Recognition of a PPOX class enzyme by a nanobody

The starting design is a nanobody that sits against loops, helices and strands of a PPOX class probable F420-dependent enzyme from Actinomycetes, using its three complementarity-determining regions (CDRs) and part of its framework. All complexes here are computed models, and the binding outcomes are predictions drawn from them.

Target sequence: MTALPEAARALVDAPEFAVLATGERHQCVMWVGRDGDELFMVTKDFRRQARDVAADPRVSVVLYARDKPQHYARIEGVARLESEGATALMDRLALAYTGAPHVVADPAQETSRVVLRITPDKVAVYGSPR

Starting binder: QVQLQESGGGLVQAGGSLRLSCAASGSSISTFDVGWYRQAPGKLRELVAAIDDTGYTGYADSVKGRFTISRDNAKNTVYLQMNSLKAEDTAVYYCNAWVILGYGLYDYWGQGTQVTVSS

A model of the two together, with the target as the first chain:
Amino acid sequence: MTALPEAARALVDAPEFAVLATGERHQCVMWVGRDGDELFMVTKDFRRQARDVAADPRVSVVLYARDKPQHYARIEGVARLESEGATALMDRLALAYTGAPHVVADPAQETSRVVLRITPDKVAVYGSPR
Amino acid sequence: QVQLQESGGGLVQAGGSLRLSCAASGSSISTFDVGWYRQAPGKLRELVAAIDDTGYTGYADSVKGRFTISRDNAKNTVYLQMNSLKAEDTAVYYCNAWVILGYGLYDYWGQGTQVTVSS
């Protein structure tokens, strides 16, 4: 595992939107969070990014500062799918991005959520935050 | 706000076919991922089929080759064609439409439609 530089942590914590690359050429915009220097995302098990990670765990993540897009991080690593804890992590992401937790009316309807947990092994930061 | 309405369920003999519809109103779901889930009494809900905004599809192993999911964005509707039905397919079928757009999370469920397959 590669430690995230402080500039990369700041982009995640802002929070900025992440572009996740999976498989050969699939890319999507995701909410992203972190526990220490490990990234997490929450998606549904039928989404292309979850299927791609199951087939090939190599991923790339790009985050850029919305008001200074020349300042960005590229994070490469290995993703794994976790079924436990997805609702709690979705609540954390919803709070960070929308200001309110994710409200679940029927917990059985959450059974398709999965965590993409990403361990960085290469990190590059470009530009200056200032 | 999106409302989802499932229809097309009912009683059918084994080997028969049904077509379920998930009609959306309020707003377009053309950019949403849509999944069909089913839940039999006493069991956890399981994903049956899903289609993303680009038309890519996925199926549970238990329904591959028998079920086909499709979307018609002009009608704001997603379909599940169920062929060669088995008793094991008996369940309430739910439609789910989901997307994250910017700072918004949109996650909608229908009320479900009963499918009962008699032997």
């Amino acid at each position: 595992m590669t430690a995230l530089p402080e500039a990369a942590r700041a982009l995640v914590d802002a929070p900025e939107f992440a572009v996740l690359a999976t498989g050969e050429r699939h890319q999507c915009v995701m909410w992203v969070g972190r526990d220490g220097d490990e990234l997490f995302m929450v998606t549904k098990d039928f989404r292309r990014q979850a299927r791609d990670v199951a087939a090939d765990p190599r991923v790339s993540v790009v985050l850029y500062a919305r008001d200074k897009p020349q300042h960005y991080a590229r994070i490469e690593g290995v993703a794994r799918l976790e079924s436990e804890g997805a609702t709690a992590l979705m609540d954390r992401l919803a709070l960070a991005y929308t200001g309110a937790p994710h409200v679940v009316a029927d917990p059985a309807q959450e059974t398709s959520r999965v965590v993409l947990r990403i361990t960085p092994d290469k990190v590059a930061v470009y530009g200056s935050p200032r | 706000q999106v409302q989802l309405q499932e229809s097309g369920g009912g009683l059918v003999q084994a080997g028969g076919s049904l077509r379920l519809s998930c009609a959306a109103s309020g707003s377009s779901i053309s950019t949403f991922d849509v999944g069909w889930y089913r839940q039999a009494p006493g069991k956890l809900r399981e994903l049956v089929a899903a289609i993303d905004d680009t038309g890519y599809t996925g199926y549970a192993d238990s329904v591959k080759g028998r079920f086909t999911i499709s979307r018609d964005n002009a009608k704001n509707t997603v379909y599940l064609q169920m062929n060669s039905l088995k008793a094991e397919d008996t369940a309430v079928y739910y439609c789910n439409a989901w997307v994250i757009l910017g700072y918004g999370l949109y996650d909608y469920w229908g009320q479900g439609t009963q499918v009962t397959v008699s032997s």

Numbering runs sequentially along each chain, without an antibody scheme. Binder Asp33 forms a salt bridge with target Arg47, and binder Asp107 pairs with target Lys44 and Arg113. Framework and CDR2 residues gather around target Phe46, while CDR3 reaches target Phe17, Trp31, Met90 and Tyr97. Each step makes swaps in the baseline, the best binder so far.

The first step, p.Trp98Glu, replaces a CDR3 ring lying against target Thr43, Lys44 and Arg47. Predicted binding is greatly improved, and this becomes the baseline. Glu98 forms salt bridges with target Lys44 and Arg113, suggesting that this basic patch suits an acid. The pose shifts: binder Asp33 also pairs with target Lys44, binder Tyr37 moves to target Ala108 and Gln109, and binder Leu47 leaves target Phe46.

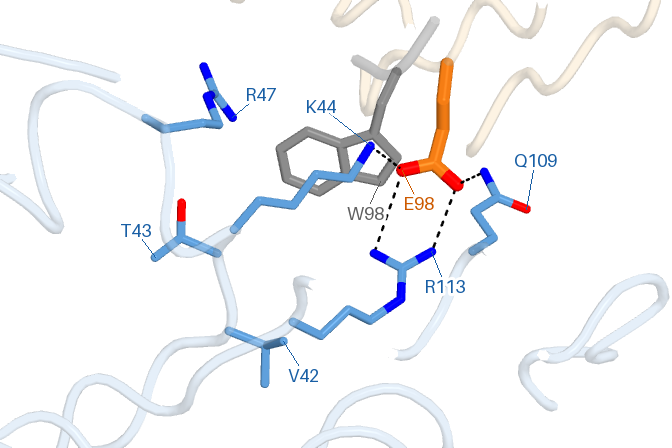
The p.Trp98Glu swap beside target Lys44, Arg47 and Arg113, with the old side chain gray, the new one orange and target residues blue. Only one of the repeated predictions is pictured each time, with dashes for its possible hydrogen bonds; the text counts only contacts that most of the models share.

Next, p.Ile51Glu alters a CDR2 residue that grazes target Phe46, and p.Ile100Leu a CDR3 residue resting on target Trp31 and Met90. The pair is predicted to destabilize the complex severely. No reliable pose emerges, so the new charge and the altered branching both remain possible causes.

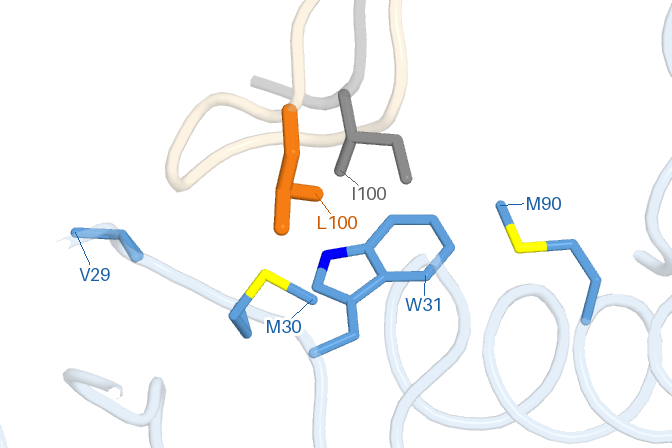
The p.Ile100Leu swap near target Trp31 and Met90.

The swaps p.Ser28Thr and p.Leu105Ile change a CDR1 residue with no lasting target contact and a CDR3 residue touching target Met90. Predicted binding is improved, and both are kept. Thr28 still makes no steady contact, but Ile105 meets target Trp31 as well as Met90, and binder Asn96 gains a hydrogen bond to target Gln109. Isoleucine may fit this hydrophobic surface better, although neither swap is tested alone.

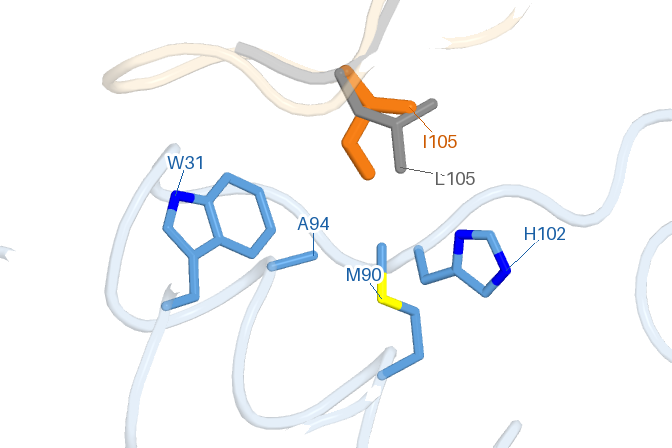
The p.Leu105Ile swap beside target Trp31, Met90 and Ala94.

In CDR1, p.Asp33Tyr replaces an acid that touches target Phe46 and pairs with target Lys44 and Arg47. Predicted binding is sharply reduced. The binder cannot be placed with confidence, plausibly because a bulky neutral ring cannot balance those positive charges.

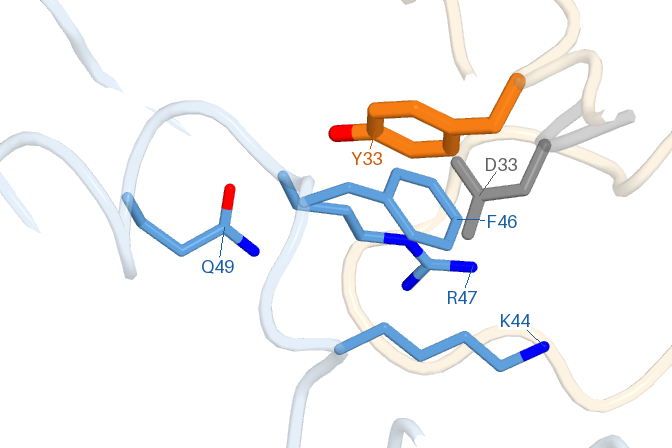
The p.Asp33Tyr swap among target Lys44, Phe46 and Arg47.

With p.Asn96Ser, a CDR3 side chain hydrogen-bonded to target Gln109 becomes shorter. This is predicted to destabilize the complex strongly. Serine keeps the bond, but binder Asp53 loses a salt bridge to target Arg47, binder Ile100 leaves target Met90, and binder Gly102 loses its backbone hydrogen bond to target Trp31. Asparagine may help position the wider interface.

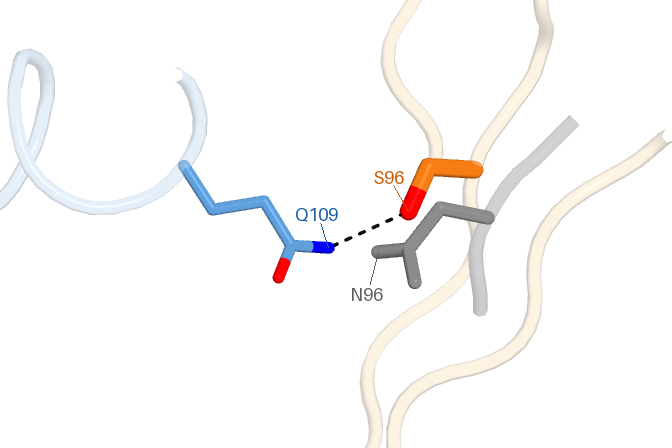
The p.Asn96Ser swap beside target Gln109.

The swap p.Glu98Asp trims one methylene from the acid that bridges target Lys44 and Arg113. Predicted binding is greatly reduced, with no dependable pose. Since the charge is the same, reach and geometry probably matter here too.

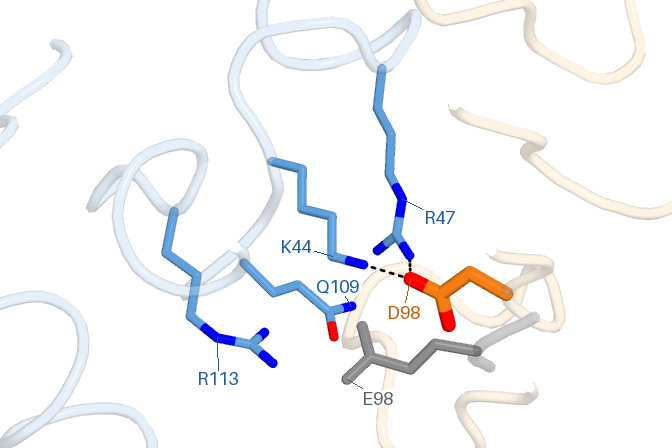
The p.Glu98Asp swap with target Lys44, Gln109 and Arg113.

In CDR2, p.Asp53Tyr exchanges a salt-bridge partner of target Arg47 for an aromatic residue. A large destabilization is predicted, and the binder's placement becomes uncertain. Lost charge pairing or added bulk could be responsible.

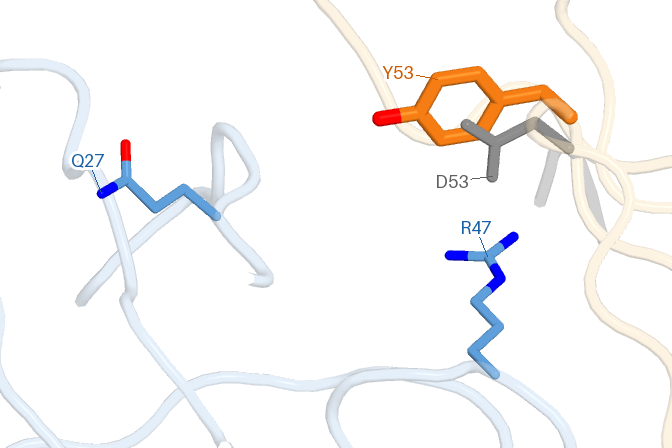
The p.Asp53Tyr swap near target Gln27 and Arg47.

Also in CDR2, p.Ala50Pro changes a contact with target Phe46, while p.Tyr56Lys replaces a ring lying along target Arg48 and Arg51. Together they greatly reduce predicted binding and leave no trustworthy pose. Proline may distort the backbone, and lysine may be repelled by the arginines.

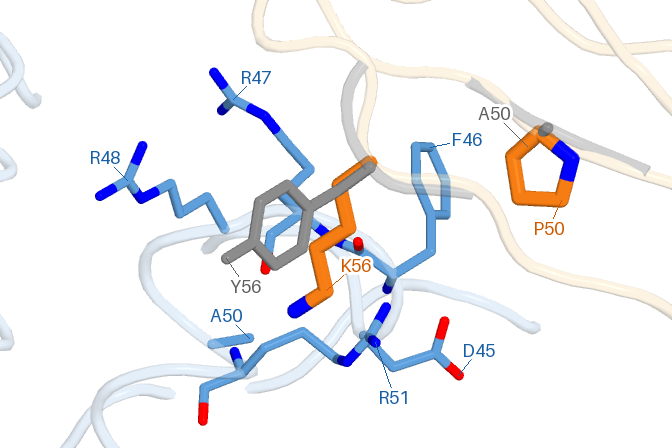
The p.Ala50Pro and p.Tyr56Lys variant, laid onto the earlier pose, with target Phe46, Arg48 and Arg51.

The next step combines p.Tyr56Ser, at that same ring, with p.Glu98Tyr, at the acid paired with target Lys44 and Arg113. Predicted binding falls steeply. Ser56 only brushes target Arg51, and Tyr98 leans on target Lys44 and Arg47 without salt bridges. The pose shifts, returning binder Tyr37 to target Phe46 and Ser112 and breaking the bridge from binder Asp33 to target Lys44. Lost charge pairing is a plausible cause, though this step cannot separate the swaps.

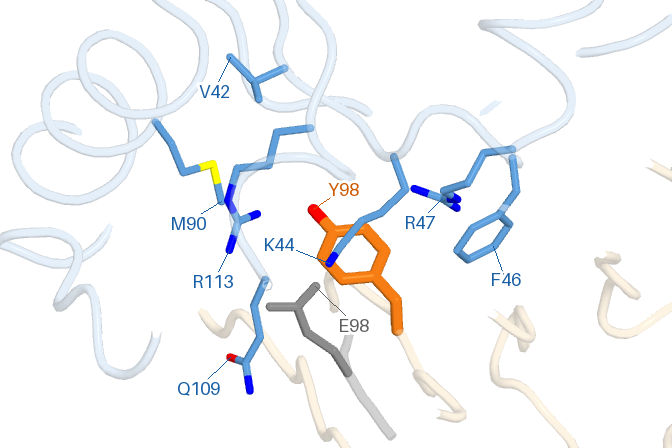
The p.Glu98Tyr swap beside target Lys44, Arg47 and Arg113.

The swap p.Asp52Gly removes a CDR2 side chain that touches target Phe46 and Arg47 and hydrogen-bonds to the backbone of target Arg48. With it, p.Gly102Phe enlarges the CDR3 residue whose backbone bonds to target Trp31. They are predicted to destabilize the complex greatly. Those bonds disappear, and Phe102 meets target Phe17, while binder Tyr103 loses target Phe17, Arg66 and Tyr97. The new ring may displace its neighbor as glycine loosens CDR2.

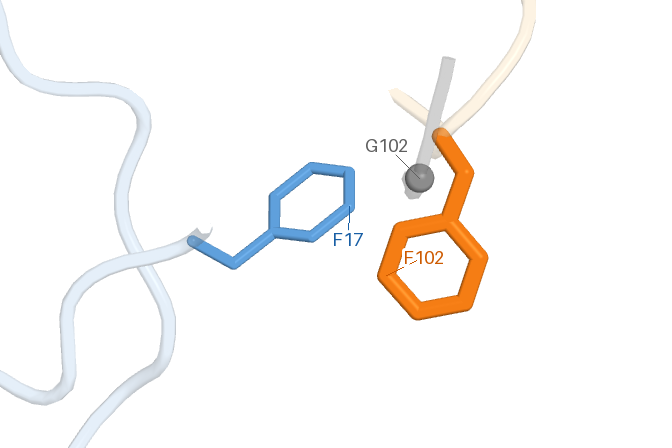
The p.Gly102Phe swap beside target Phe17.

In CDR3, p.Val99Leu lengthens a residue with no persistent target contact. Predicted binding is much reduced. Leucine makes no steady contact either, and binder Tyr103 parts from target Tyr97. The contacts do not explain so large an effect.

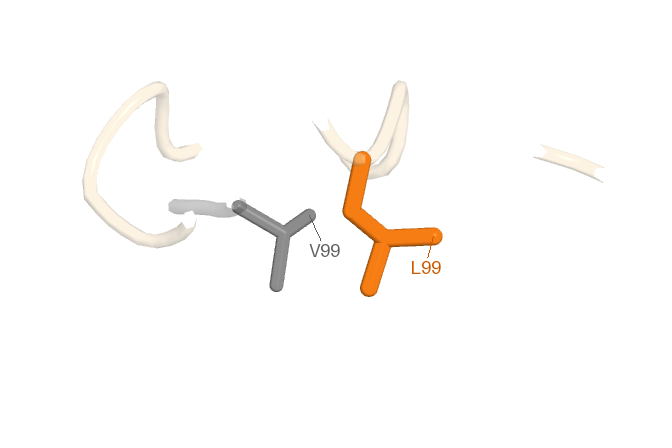
The p.Val99Leu swap, with no target residue close enough to draw.

Now p.Glu98Tyr comes alone, again replacing the partner of target Lys44 and Arg113. It is predicted to destabilize the complex strongly. Tyr98 rests on target Lys44 and Arg47, and the shift seen in the double swap recurs. This swap thus suffices for a large loss, probably because tyrosine, like tryptophan, offers no countercharge.

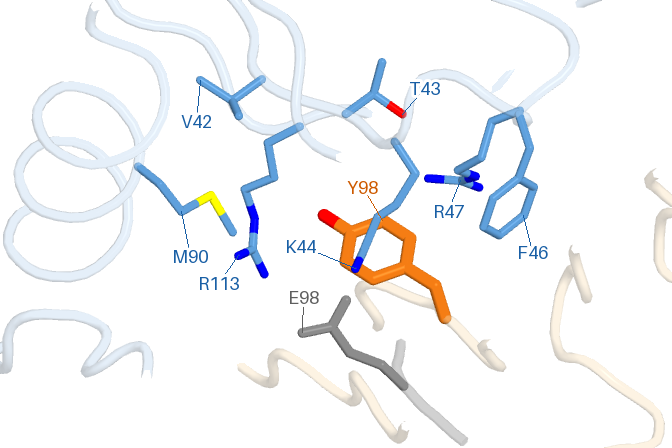
The p.Glu98Tyr swap among target Lys44, Phe46, Arg47 and Arg113.

The swaps p.Asn96Phe and p.Asp107Leu put hydrophobic groups at CDR3 positions that both hydrogen-bond to target Gln109. Predicted binding drops sharply, and no convincing pose is found. Neither new side chain can hydrogen-bond to that amide, which may account for the loss.

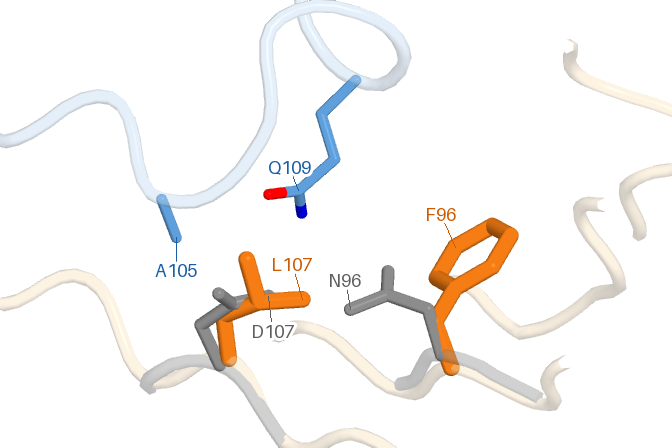
The p.Asn96Phe and p.Asp107Leu variant, laid onto the earlier pose, near target Ala105 and Gln109.

Next, p.Tyr56Trp enlarges the ring against target Arg48 and Arg51, and p.Asn96Gln extends the amide bonded to target Gln109. The prediction is a far less stable complex, with its pose unresolved. Both swaps conserve chemical character, so at least one site may have little room for growth.

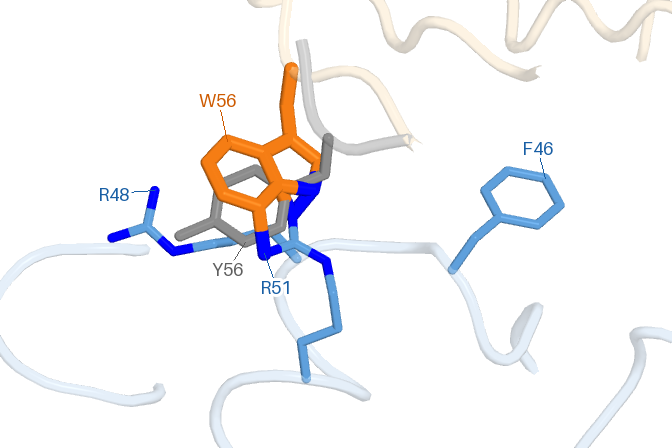
The p.Tyr56Trp swap beside target Phe46, Arg48 and Arg51.

The swap p.Asp52Gln replaces the acid nestled against target Phe46, Arg47 and the Arg48 backbone. Predicted binding is greatly reduced, and the binder has no reliable placement. A short carboxylate probably suits the backbone of this basic stretch better than a longer, neutral amide.

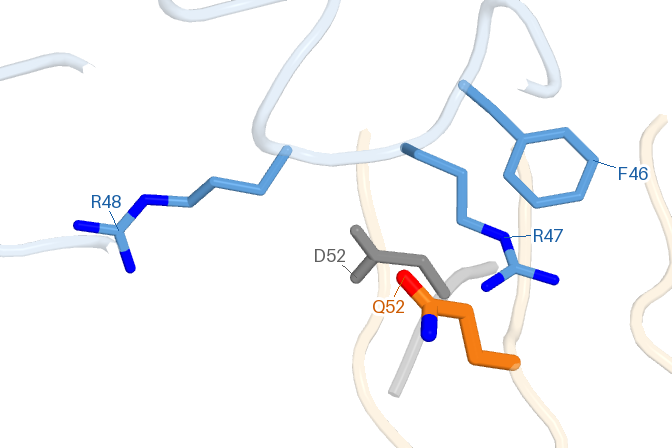
The p.Asp52Gln swap with target Phe46, Arg47 and Arg48.

Another step pairs p.Tyr56Ser, at the ring on target Arg48 and Arg51, with p.Asp107Asn, at an acid bonded to target Gln109. The pair is predicted to stabilize the complex and enters the baseline. Ser56 touches target Arg48 and hydrogen-bonds to target Arg51 and the Phe46 backbone, while Asn107 keeps the bond to target Gln109. Serine lacked these bonds alongside Tyr98, so its fit may depend on the pose that accompanies Glu98. Either swap could supply the gain.

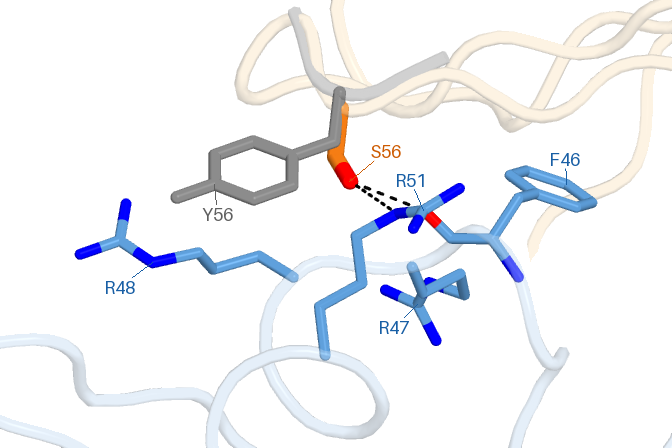
The p.Tyr56Ser swap among target Phe46, Arg48 and Arg51.

In CDR3, p.Tyr103Ile replaces a ring that touches target Phe17 and Tyr97 and bonds to target Arg66, while p.Ile105Tyr alters a contact with target Trp31 and Met90. Predicted binding is essentially unchanged, and the baseline stands. Ile103 keeps both aromatic neighbors without the hydrogen bond, and Tyr105 retains target Met90. This surface may accept varied hydrophobic shapes, or the swaps may offset each other.

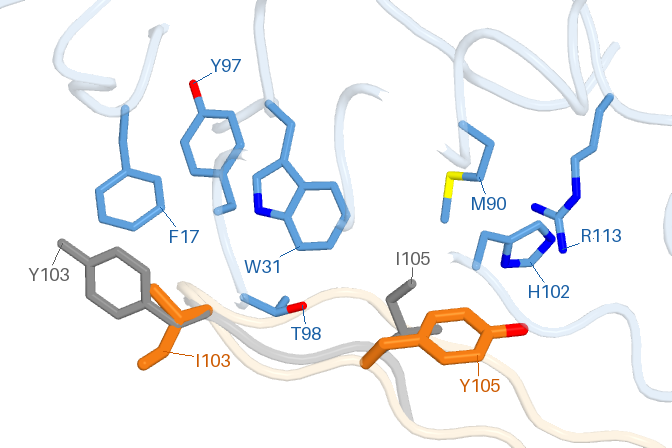
The p.Tyr103Ile and p.Ile105Tyr swaps with target Phe17, Trp31, Met90 and Tyr97.

The swaps p.Asp33Leu and p.Asp53Leu remove acids, the first paired with target Lys44 and Arg47, the second now only skimming Arg47. Predicted binding is severely reduced, with no credible pose. As with tyrosine at either position, leaving the target's positive charges unpartnered is a likely cost.

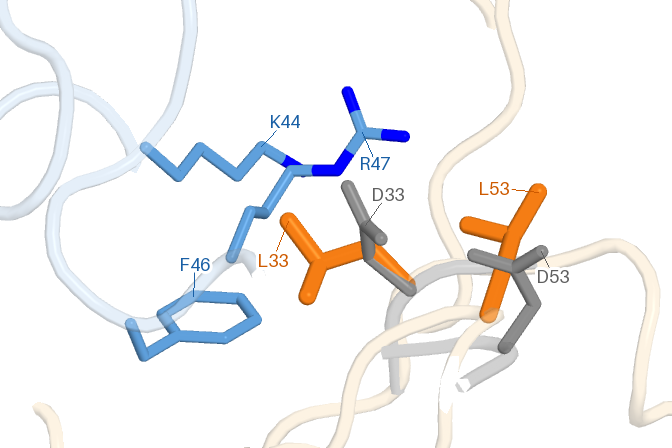
The p.Asp33Leu and p.Asp53Leu variant, laid onto the earlier pose, beside target Lys44, Phe46 and Arg47.

The best design carries p.Ser28Thr, p.Tyr56Ser, p.Trp98Glu, p.Leu105Ile and p.Asp107Asn. Its predicted binding is greatly improved over the start, and its interface is modeled with confidence.

Final binder: QVQLQESGGGLVQAGGSLRLSCAASGSTISTFDVGWYRQAPGKLRELVAAIDDTGSTGYADSVKGRFTISRDNAKNTVYLQMNSLKAEDTAVYYCNAEVILGYGIYNYWGQGTQVTVSS

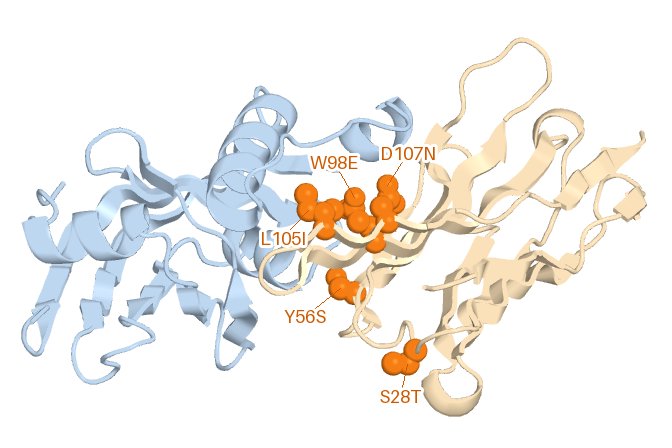
The whole final complex, with the target pale blue, the binder pale orange and side chains that differ from the start as orange spheres.

The predictions favor, above all, acids of suitable length facing the target's Lys44, Arg47, Arg48 and Arg113. On the binder, that means glutamate at 98 and aspartate at 33 and 52, with aspartate also preferred to tyrosine at 53. Compact polar residues complete this region: binder Asn96 and, favored as a pair, Ser56 and Asn107 hydrogen-bond to target Gln109, Arg51 or the Phe46 backbone.

Over target Phe17, Trp31, Met90 and Tyr97, the favored designs place hydrophobic side chains at binder positions 100, 103 and 105, with some latitude at the latter two, and retain binder Val99 and Gly102. The predictions argue against trading the central acids for neutral or aromatic groups, and against assuming that a conservative swap is safe, since even small changes at binder positions 96, 98 and 99 carry large predicted costs.